# Mutating an antibody Fv against an ArnR1-like winged helix-turn-helix protein

The target is an ArnR1-like winged helix-turn-helix domain-containing protein from Nitrosopumilus sp.

Target sequence: MANPSFERKGVVKIADNLLIKLFEETKGDECESIKIDDIYSRSIISSNSKDETGLKNNVIQHLNELGDITINPKRTEISITPEGISHYKILKRIREEVK

Starting heavy and light chains, each numbered sequentially: VH: EVQLVESGPGLVQPSQSLSITCTVSGFSLSRSWIHWVRQSPGKGLEWLGVIGVSGDTNYNAAFISRLSITKDNSKSQVFFKMNSLQPNDTAVYYCDRSHPYQGYFPYWGQGTLVTVSA VL: DVLMTQSPLSLPVSLGDQASISCRSSQTLDKYRYQYGLEWYLQKPGQSPKLLIYKISNRAYGVPDRFSGSGSGTDFTLKISRVEAEDLGVYYCFQGYQYPFTFGGGTKLEIK

The predicted pose of the binder on its target:
């Protein structure tokens, strides 16, 4: 059974990867809207398909709570925010330093 | 770089229709929300309406009876049409790109002056 | 409609002065405080408006830190700590929370 702290770290890692992909797909353009189903793919999440919908919702909710994205009322599209762009830059710096 | 360029007729006679084309580049129109705003000496800046990713529109109620906004994603063009122009419709007309479904307009066109003569 | 009322209409200053511009909404905007939509724009002569402040107090990309926004409820303020020549022009407040989106009437910042 997974440790709850480990599962939250998994959500955060997937959310960080999604934020990076969102920046790359939009080139940091906060005025682009991307369909969630087009950008959220199994290649950026764990292989645990049993909780796929719940995990996606948790990842999107995490980014939204940080202020990194905006979600449309129908909850089908996301856009990066200026806060999300700043967070992306931090993530890229940290990952380059680890290497 | 993001660009929006309005192209309109310049001079329009009263009661005629206005057609303005907003040509965009440097971003995907199919992923963007585009607003129209005008600026006149008498009424300042007025928001007119918006067209979203899906092509759905929302119009300022003061203009809804005579305003139509459409787009062609393949041409990277948004089309603004307003009927029954009067002299107080003389203004600079802008197309603007926003954060989706909200305000926040970091990108404005240069604007096109439309004069409605007597 | 949410009416946005600016004061003063004209604000003559000397370079280096602090400037303060007021915007009042016709209804409280407290329920929107975490969203885009309370914004300030600067329009210089012959130019399109340029975004300065969003979400009441956040500076847009490239905007100097001498610009600050604040407020809540119905009362919002833009301050410029030390006016420079490039700051001259007309300032507009704006609500992009609910349709129709509405602008203030403008405040002209000019050299006295």
């Amino acid at each position: 059974m997974a440790n709850p702290s480990f599962e939250r770290k998994g959500v955060v890692k997937i959310a960080d990867n999604l934020l990076i992909k969102l920046f790359e797909e939009t080139k940091g353009d906060e005025c682009e809207s991307i369909k969630i189903d087009d950008i959220y793919s199994r290649s950026i999440i764990s292989s645990n398909s049993k909780d796929e919908t719940g995990l996606k919702n948790n990842v999107i909710q995490h980014l939204n709570e940080l202020g990194d994205i905006t979600i449309n009322p129908k909850r089908t599209e996301i856009s990066i925010t200026p806060e999300g762009i700043s967070h992306y830059k931090i993530l890229k710096r940290i990952r380059e330093e680890v290497k | 770089e993001v660009q929006l360029v309005e192209s309109g007729p310049g001079l329009v006679q009263p009661s005629q229709s206005l057609s303005i084309t907003c040509t965009v580049s440097g971003f995907s129109l199919s992923r963007s929300w585009i607003h129209w705003v005008r600026q006149s000496p008498g009424k300042g800046l007025e928001w007119l309406g918006v067209i979203g990713v899906s092509g759905d529109t929302n119009y300022n109620a003061a203009f809804i009876s005579r305003l139509s906004i459409t787009k062609d994603n393949s041409k990277s063009q948004v089309f603004f049409k307003m009927n029954s122009l009067q002299p107080n419709d003389t203004a600079v007309y802008y197309c603007d790109r926003s954060h989706p479904y909200q305000g926040y307009f970091p990108y404005w066109g240069q604007g096109t002056l439309v004069t409605v003569s007597a | 409609d949410v009416l946005m009322t600016q004061s003063p209409l004209s604000l003559p200053v000397s370079l280096g002065d602090q400037a303060s511009i007021s915007c009042r909404s016709s209804q409280t905007l407290d329920k929107y405080r975490y969203q885009y939509g309370l914004e300030w724009y600067l329009q210089k002569p012959g130019q399109s408006p340029k975004l300065l402040i969003y979400k009441i107090s956040n500076r847009a990309y490239g905007v100097p830190d001498r610009f600050s926004g604040s407020g809540s409820g119905t009362d919002f303020t833009l301050k410029i700590s030390r006016v420079e020549a490039e700051d001259l022009g007309v300032y507009y407040c704006f609500q992009g929370y609910q349709y129709p989106f509405t602008f203030g009437g403008g405040t002209k910042l000019e050299i006295k």

Every structure here is predicted, and each mutation's effect is inferred from the modelled interface rather than measured.

## Mutant 1

Changing heavy arginine 31 to lysine, heavy histidine 99 to tyrosine, light tyrosine 36 to tryptophan and light lysine 55 to arginine is predicted to be very damaging. In the starting design, heavy Arg31 and light Lys55 form salt bridges with target Glu32 and Glu83, while heavy His99 hydrogen-bonds to target Glu30 and Thr70. Both positive charges survive, yet the mutant has no reliable placement.

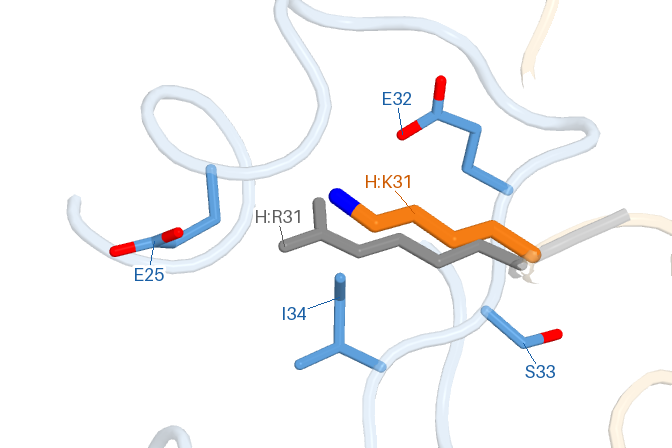
Heavy arginine 31 to lysine near target Glu32 and Ser33, with old side chain gray, new orange and target blue. The close-ups each come from a single predicted structure, whose polar contacts are dashed; the text follows the consensus of the predictions, so the two can differ.

## Mutant 2

With heavy arginine 31 to glycine, histidine 99 to arginine and tyrosine 101 to phenylalanine, plus light tyrosine 54 to aspartate, computed binding goes down sharply. The model cannot settle on a complex. Glycine cannot keep the Glu32 salt bridge, phenylalanine lacks a hydroxyl to offer target Ile71's backbone, and aspartate removes a ring from target Pro82.

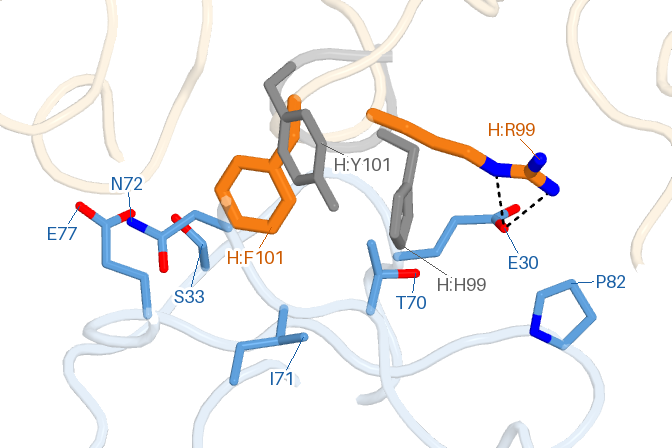
Heavy tyrosine 101 to phenylalanine and histidine 99 to arginine near target Glu30, Thr70 and Ile71.

## Mutant 3

Heavy valine 53 to proline, histidine 99 to glutamine and proline 106 to glutamine, with light glutamine 98 to tyrosine, are predicted to be highly damaging. No dependable pose emerges. Heavy Pro106 rests against target Cys31 in the lead, so a flexible, polar replacement may fit poorly there.

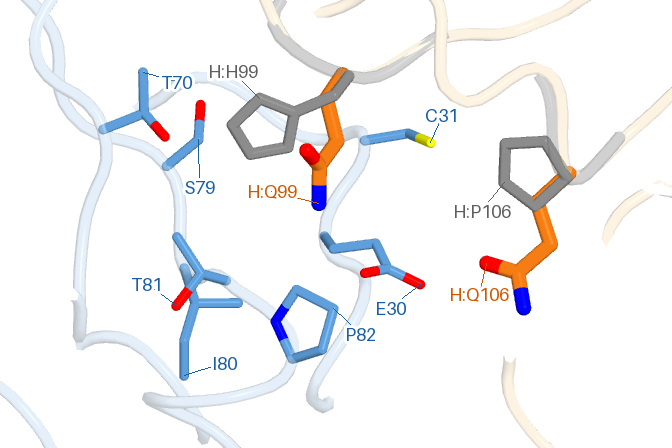
Heavy histidine 99 and proline 106 to glutamine, overlaid on the earlier pose near target Glu30 and Cys31.

## Mutant 4

Computed binding goes far down for heavy arginine 97 to asparagine, tyrosine 104 to phenylalanine and proline 106 to tyrosine, with light tyrosine 36 to arginine. Placement is uncertain. The mutations remove the charge pairing with target Asp29 and the hydroxyl bonding to Glu30, plausibly loosening the hold on this acidic loop.

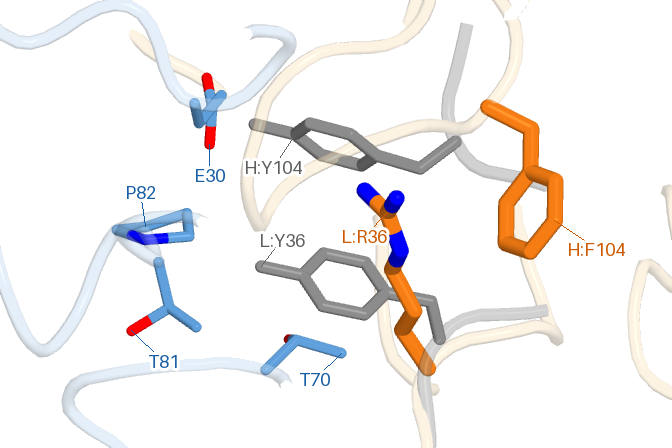
Light tyrosine 36 to arginine and heavy tyrosine 104 to phenylalanine, overlaid on the earlier pose near target Glu30 and Pro82.

## Mutant 5

Heavy valine 53 to isoleucine and histidine 99 to arginine are predicted to be strongly advantageous, and this mutant becomes the current lead.

In CDR-H2, valine only grazes the target, whereas the longer isoleucine nestles against target Ile34 and Glu77. In CDR-H3, arginine trades histidine's hydrogen bonds for a salt bridge with target Glu30. Heavy Trp33 also settles against Glu77. Better packing and charge pairing could both contribute, but Arg99 also appears in mutant 2, so it is no guarantee alone.

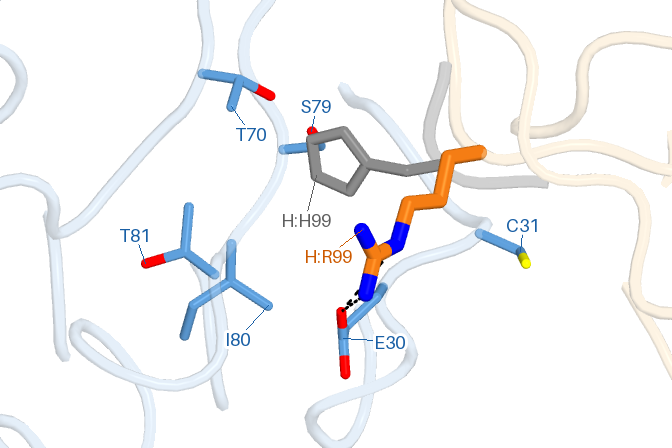
Heavy histidine 99 to arginine near target Glu30, Thr70 and Ser79.

## Mutant 6

Combining heavy isoleucine 53 to asparagine, proline 100 to alanine and phenylalanine 105 to valine with light arginine 33 to phenylalanine sends computed binding steeply down. The complex is poorly defined. Asparagine makes the new hydrophobic contact polar, and alanine replaces a ring lying against target Cys31 through Ser33. The other positions have no steady target contact.

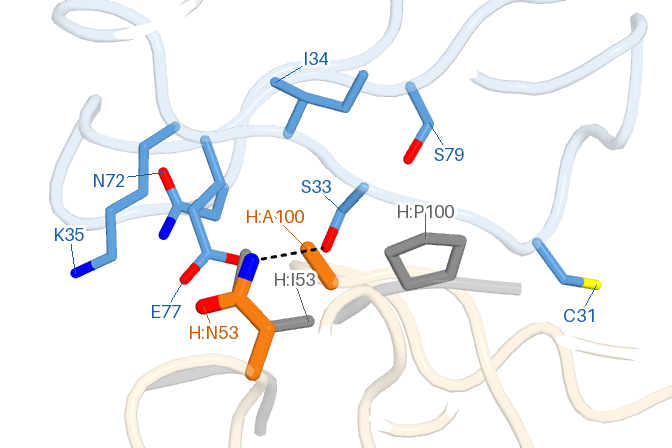
Heavy proline 100 to alanine and isoleucine 53 to asparagine near target Ser33, Ile34 and Glu77.

## Mutant 7

Heavy tryptophan 33 to arginine with light tyrosine 34 to leucine is predicted to be severely damaging, with no trustworthy pose. Heavy Trp33 both leans on and hydrogen-bonds to target Glu77, while light Tyr34 only brushes target Asn64. Arginine suits glutamate's charge but may not replace the broad ring.

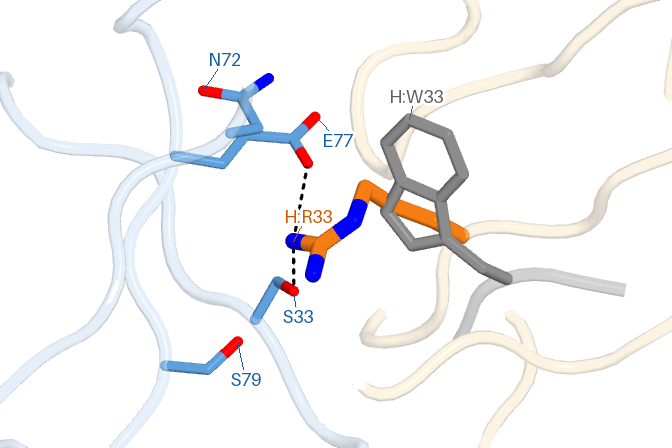
Heavy tryptophan 33 to arginine near target Asn72 and Glu77.

## Mutant 8

For heavy serine 54 to asparagine and arginine 97 to tyrosine, computed binding goes down substantially. The antibody adopts a different pose, where heavy Asn54 gains hydrogen bonds to target Ser33 and Glu77. Heavy Tyr97, however, makes no steady contact, and losing arginine's salt bridges to target Asp29 and Glu32 probably outweighs that gain.

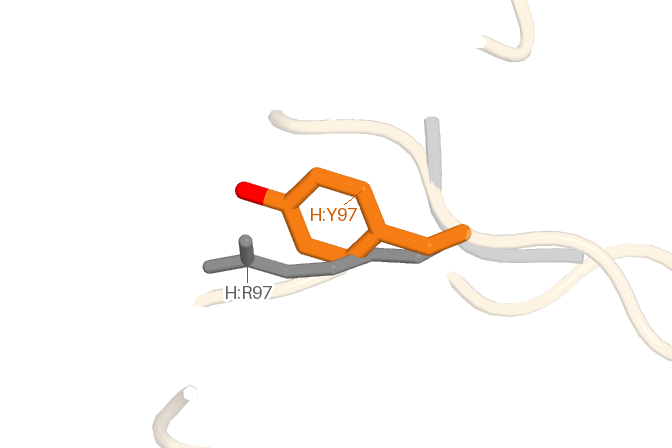
Heavy arginine 97 to tyrosine, with the earlier binder overlaid on the new pose and no target residue within drawing range.

## Mutant 9

The prediction for heavy serine 28 to aspartate, aspartate 56 to asparagine, tyrosine 101 to asparagine and proline 106 to isoleucine is heavily damaging. No stable arrangement is found. The mutations put negative charge near target Glu32, neutralize the partner of target Lys74, and remove a ring bonded to target Thr70, Ile71 and Ser79.

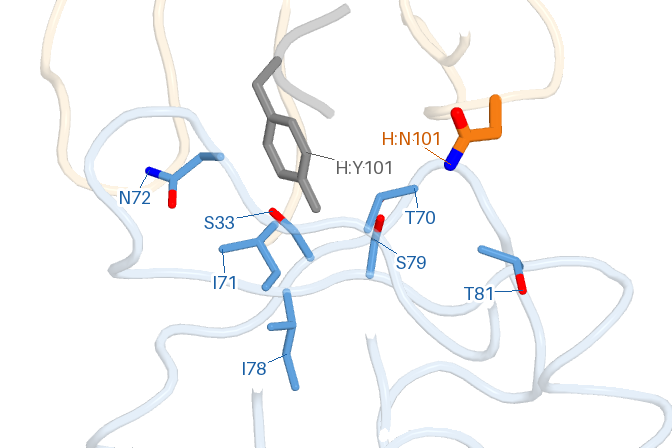
Heavy tyrosine 101 to asparagine, overlaid on the earlier pose near target Thr70, Ile71 and Ser79.

## Mutant 10

With heavy proline 100 to alanine, tyrosine 101 to glycine and glutamine 102 to glycine, plus light tyrosine 34 to leucine, computed binding goes up. All four mutations carry forward into the current lead.

The pose shifts. Tyrosine's extensive contacts disappear, but the backbone of heavy Ala100 now hydrogen-bonds to target Ser33, Thr70 and Ser79, and the residue fits against Glu77 and Ile78. Heavy Ser32 gains a bond to target Cys31's backbone, while heavy Arg99 loosens from Glu30. Heavy Gly102 and light Leu34 make no steady contact.

Replacing proline frees a backbone NH, and glycines add room and flexibility, perhaps letting CDR-H3 approach the target's strands. Heavy Ala100 and light Leu34 also appear in mutants 6 and 7, respectively, so context seems to matter.

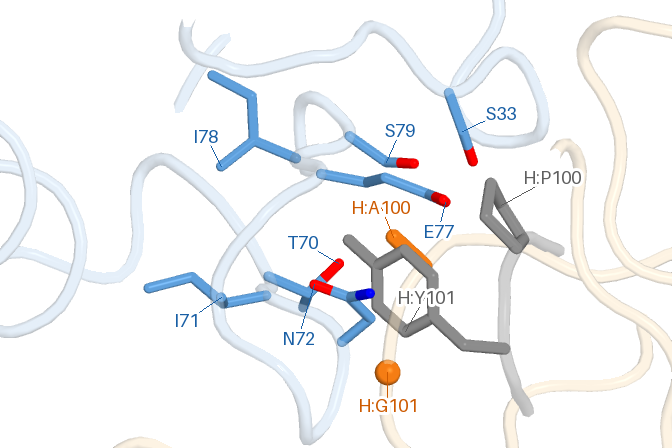
Heavy proline 100 to alanine and tyrosine 101 to glycine near target Ser33, Thr70 and Ser79.

## Mutant 11

Heavy serine 98 to methionine and tyrosine 107 to threonine are predicted to be very damaging. Methionine only skims the target, and threonine loses tyrosine's contact with target Cys31. As the pose shifts, heavy Trp33 gains contacts, but the salt bridges from heavy Asp56 to target Lys74 and heavy Arg97 to Glu32 break.

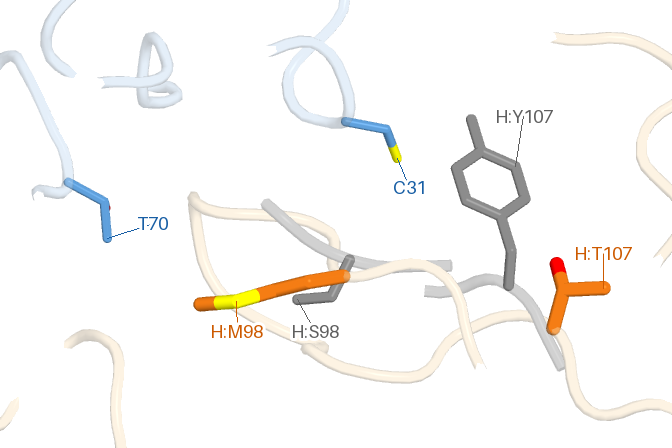
Heavy serine 98 to methionine and tyrosine 107 to threonine near target Cys31 and Thr70.

## Mutant 12

Heavy arginine 31 to glycine, serine 32 to tyrosine, arginine 99 to valine and tyrosine 104 to aspartate take computed binding far down, leaving the pose unresolved. Removing positive charges and replacing target Glu30's hydrogen-bond partner with an acid probably suits this negative surface badly.

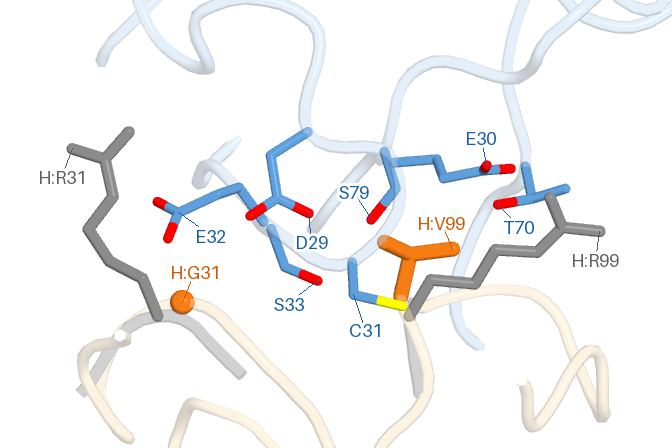
Heavy arginine 31 to glycine and arginine 99 to valine, overlaid on the earlier pose near target Glu30 and Glu32.

## Mutant 13

Heavy serine 98 to aspartate with tyrosine 104 to phenylalanine is predicted to be highly damaging. The model offers no convincing placement. Aspartate may be repelled by the acidic loop around target Cys31, and, as in mutant 4, phenylalanine cannot hydrogen-bond to Glu30.

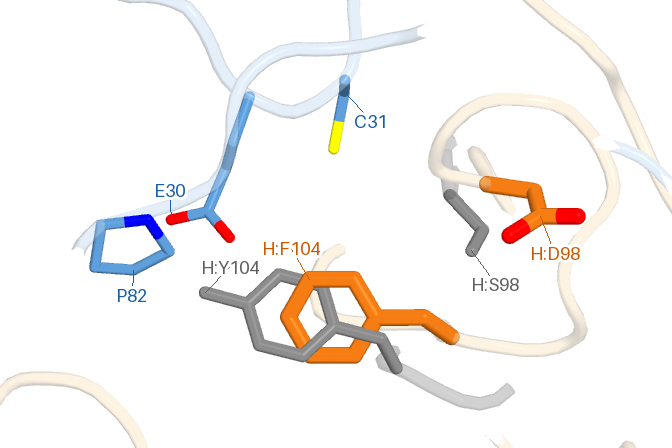
Heavy tyrosine 104 to phenylalanine and serine 98 to aspartate near target Glu30 and Cys31.

## Mutant 14

After heavy aspartate 56 to threonine and arginine 97 to phenylalanine, computed binding goes down sharply. The pose is indeterminate. Neither neutral replacement can maintain the lead's salt bridges to target Lys74, Asp29 and Glu32, a likely explanation.

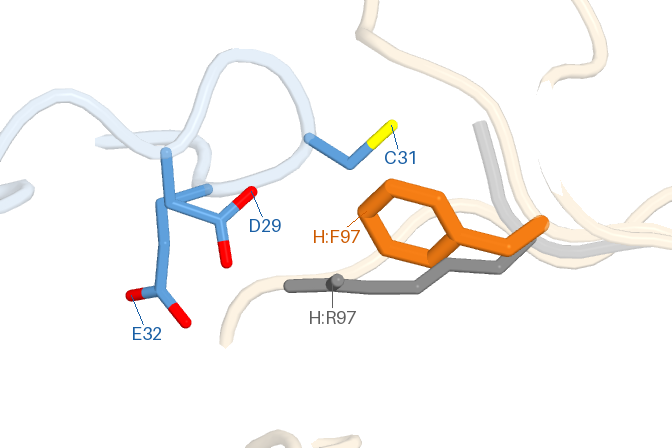
Heavy arginine 97 to phenylalanine, overlaid on the earlier pose near target Asp29, Cys31 and Glu32.

## Mutant 15

Heavy serine 32 to phenylalanine and aspartate 56 to tyrosine are predicted to be severely damaging, again without a reliable complex. Phenylalanine may crowd the spot where serine bonds to target Cys31's backbone, and tyrosine gives up the charge pairing with Lys74.

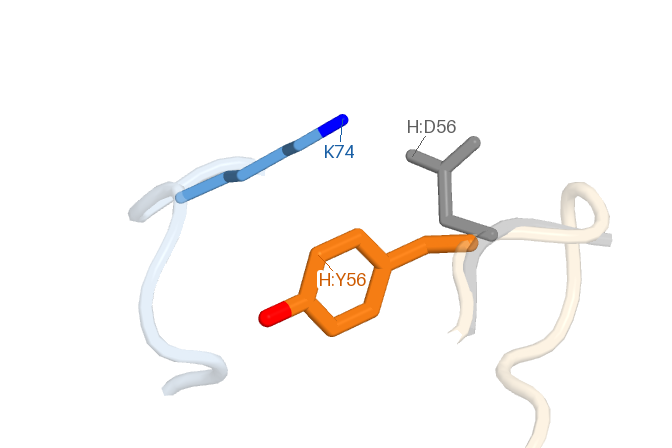
Heavy aspartate 56 to tyrosine, overlaid on the earlier pose near target Lys74.

## The best design

Mutant 10 is best overall, carrying heavy Ile53, Arg99, Ala100, Gly101 and Gly102, and light Leu34. Its computed binding is far above the starting design's, although the predicted interface is only moderately confident.

Its sequence: VH: EVQLVESGPGLVQPSQSLSITCTVSGFSLSRSWIHWVRQSPGKGLEWLGVIGISGDTNYNAAFISRLSITKDNSKSQVFFKMNSLQPNDTAVYYCDRSRAGGGYFPYWGQGTLVTVSA VL: DVLMTQSPLSLPVSLGDQASISCRSSQTLDKYRLQYGLEWYLQKPGQSPKLLIYKISNRAYGVPDRFSGSGSGTDFTLKISRVEAEDLGVYYCFQGYQYPFTFGGGTKLEIK

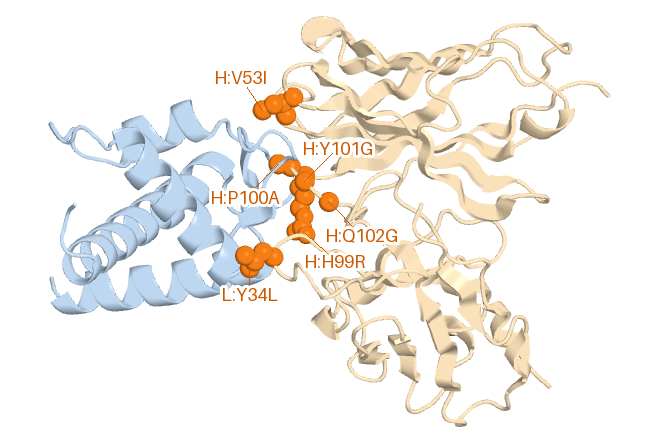
The final complex, with target pale blue, binder pale orange and changed side chains as orange spheres.

## What this target wants

At the target's acidic loop, Asp29 through Glu32, the predictions favor arginines at heavy 31 and 97, a tyrosine hydroxyl at heavy 104 and a small serine at heavy 32. Heavy Pro106 and Tyr107 cover target Cys31.

Along the target's strands, they favor heavy Trp33 and hydrophobic Ile53 against Glu77, with a small, flexible CDR-H3 tip that lets heavy Ala100 bond through its backbone. Heavy Asp56 supplies a negative partner for target Lys74, while light Tyr54 and Asn58 meet target Pro82 and Glu83.

The predictions disfavor adding acids near the acidic loop, neutralizing heavy 56 or 97, and placing bulky rings at heavy 32. Every mutant combines several mutations, so these preferences remain inferences about individual positions.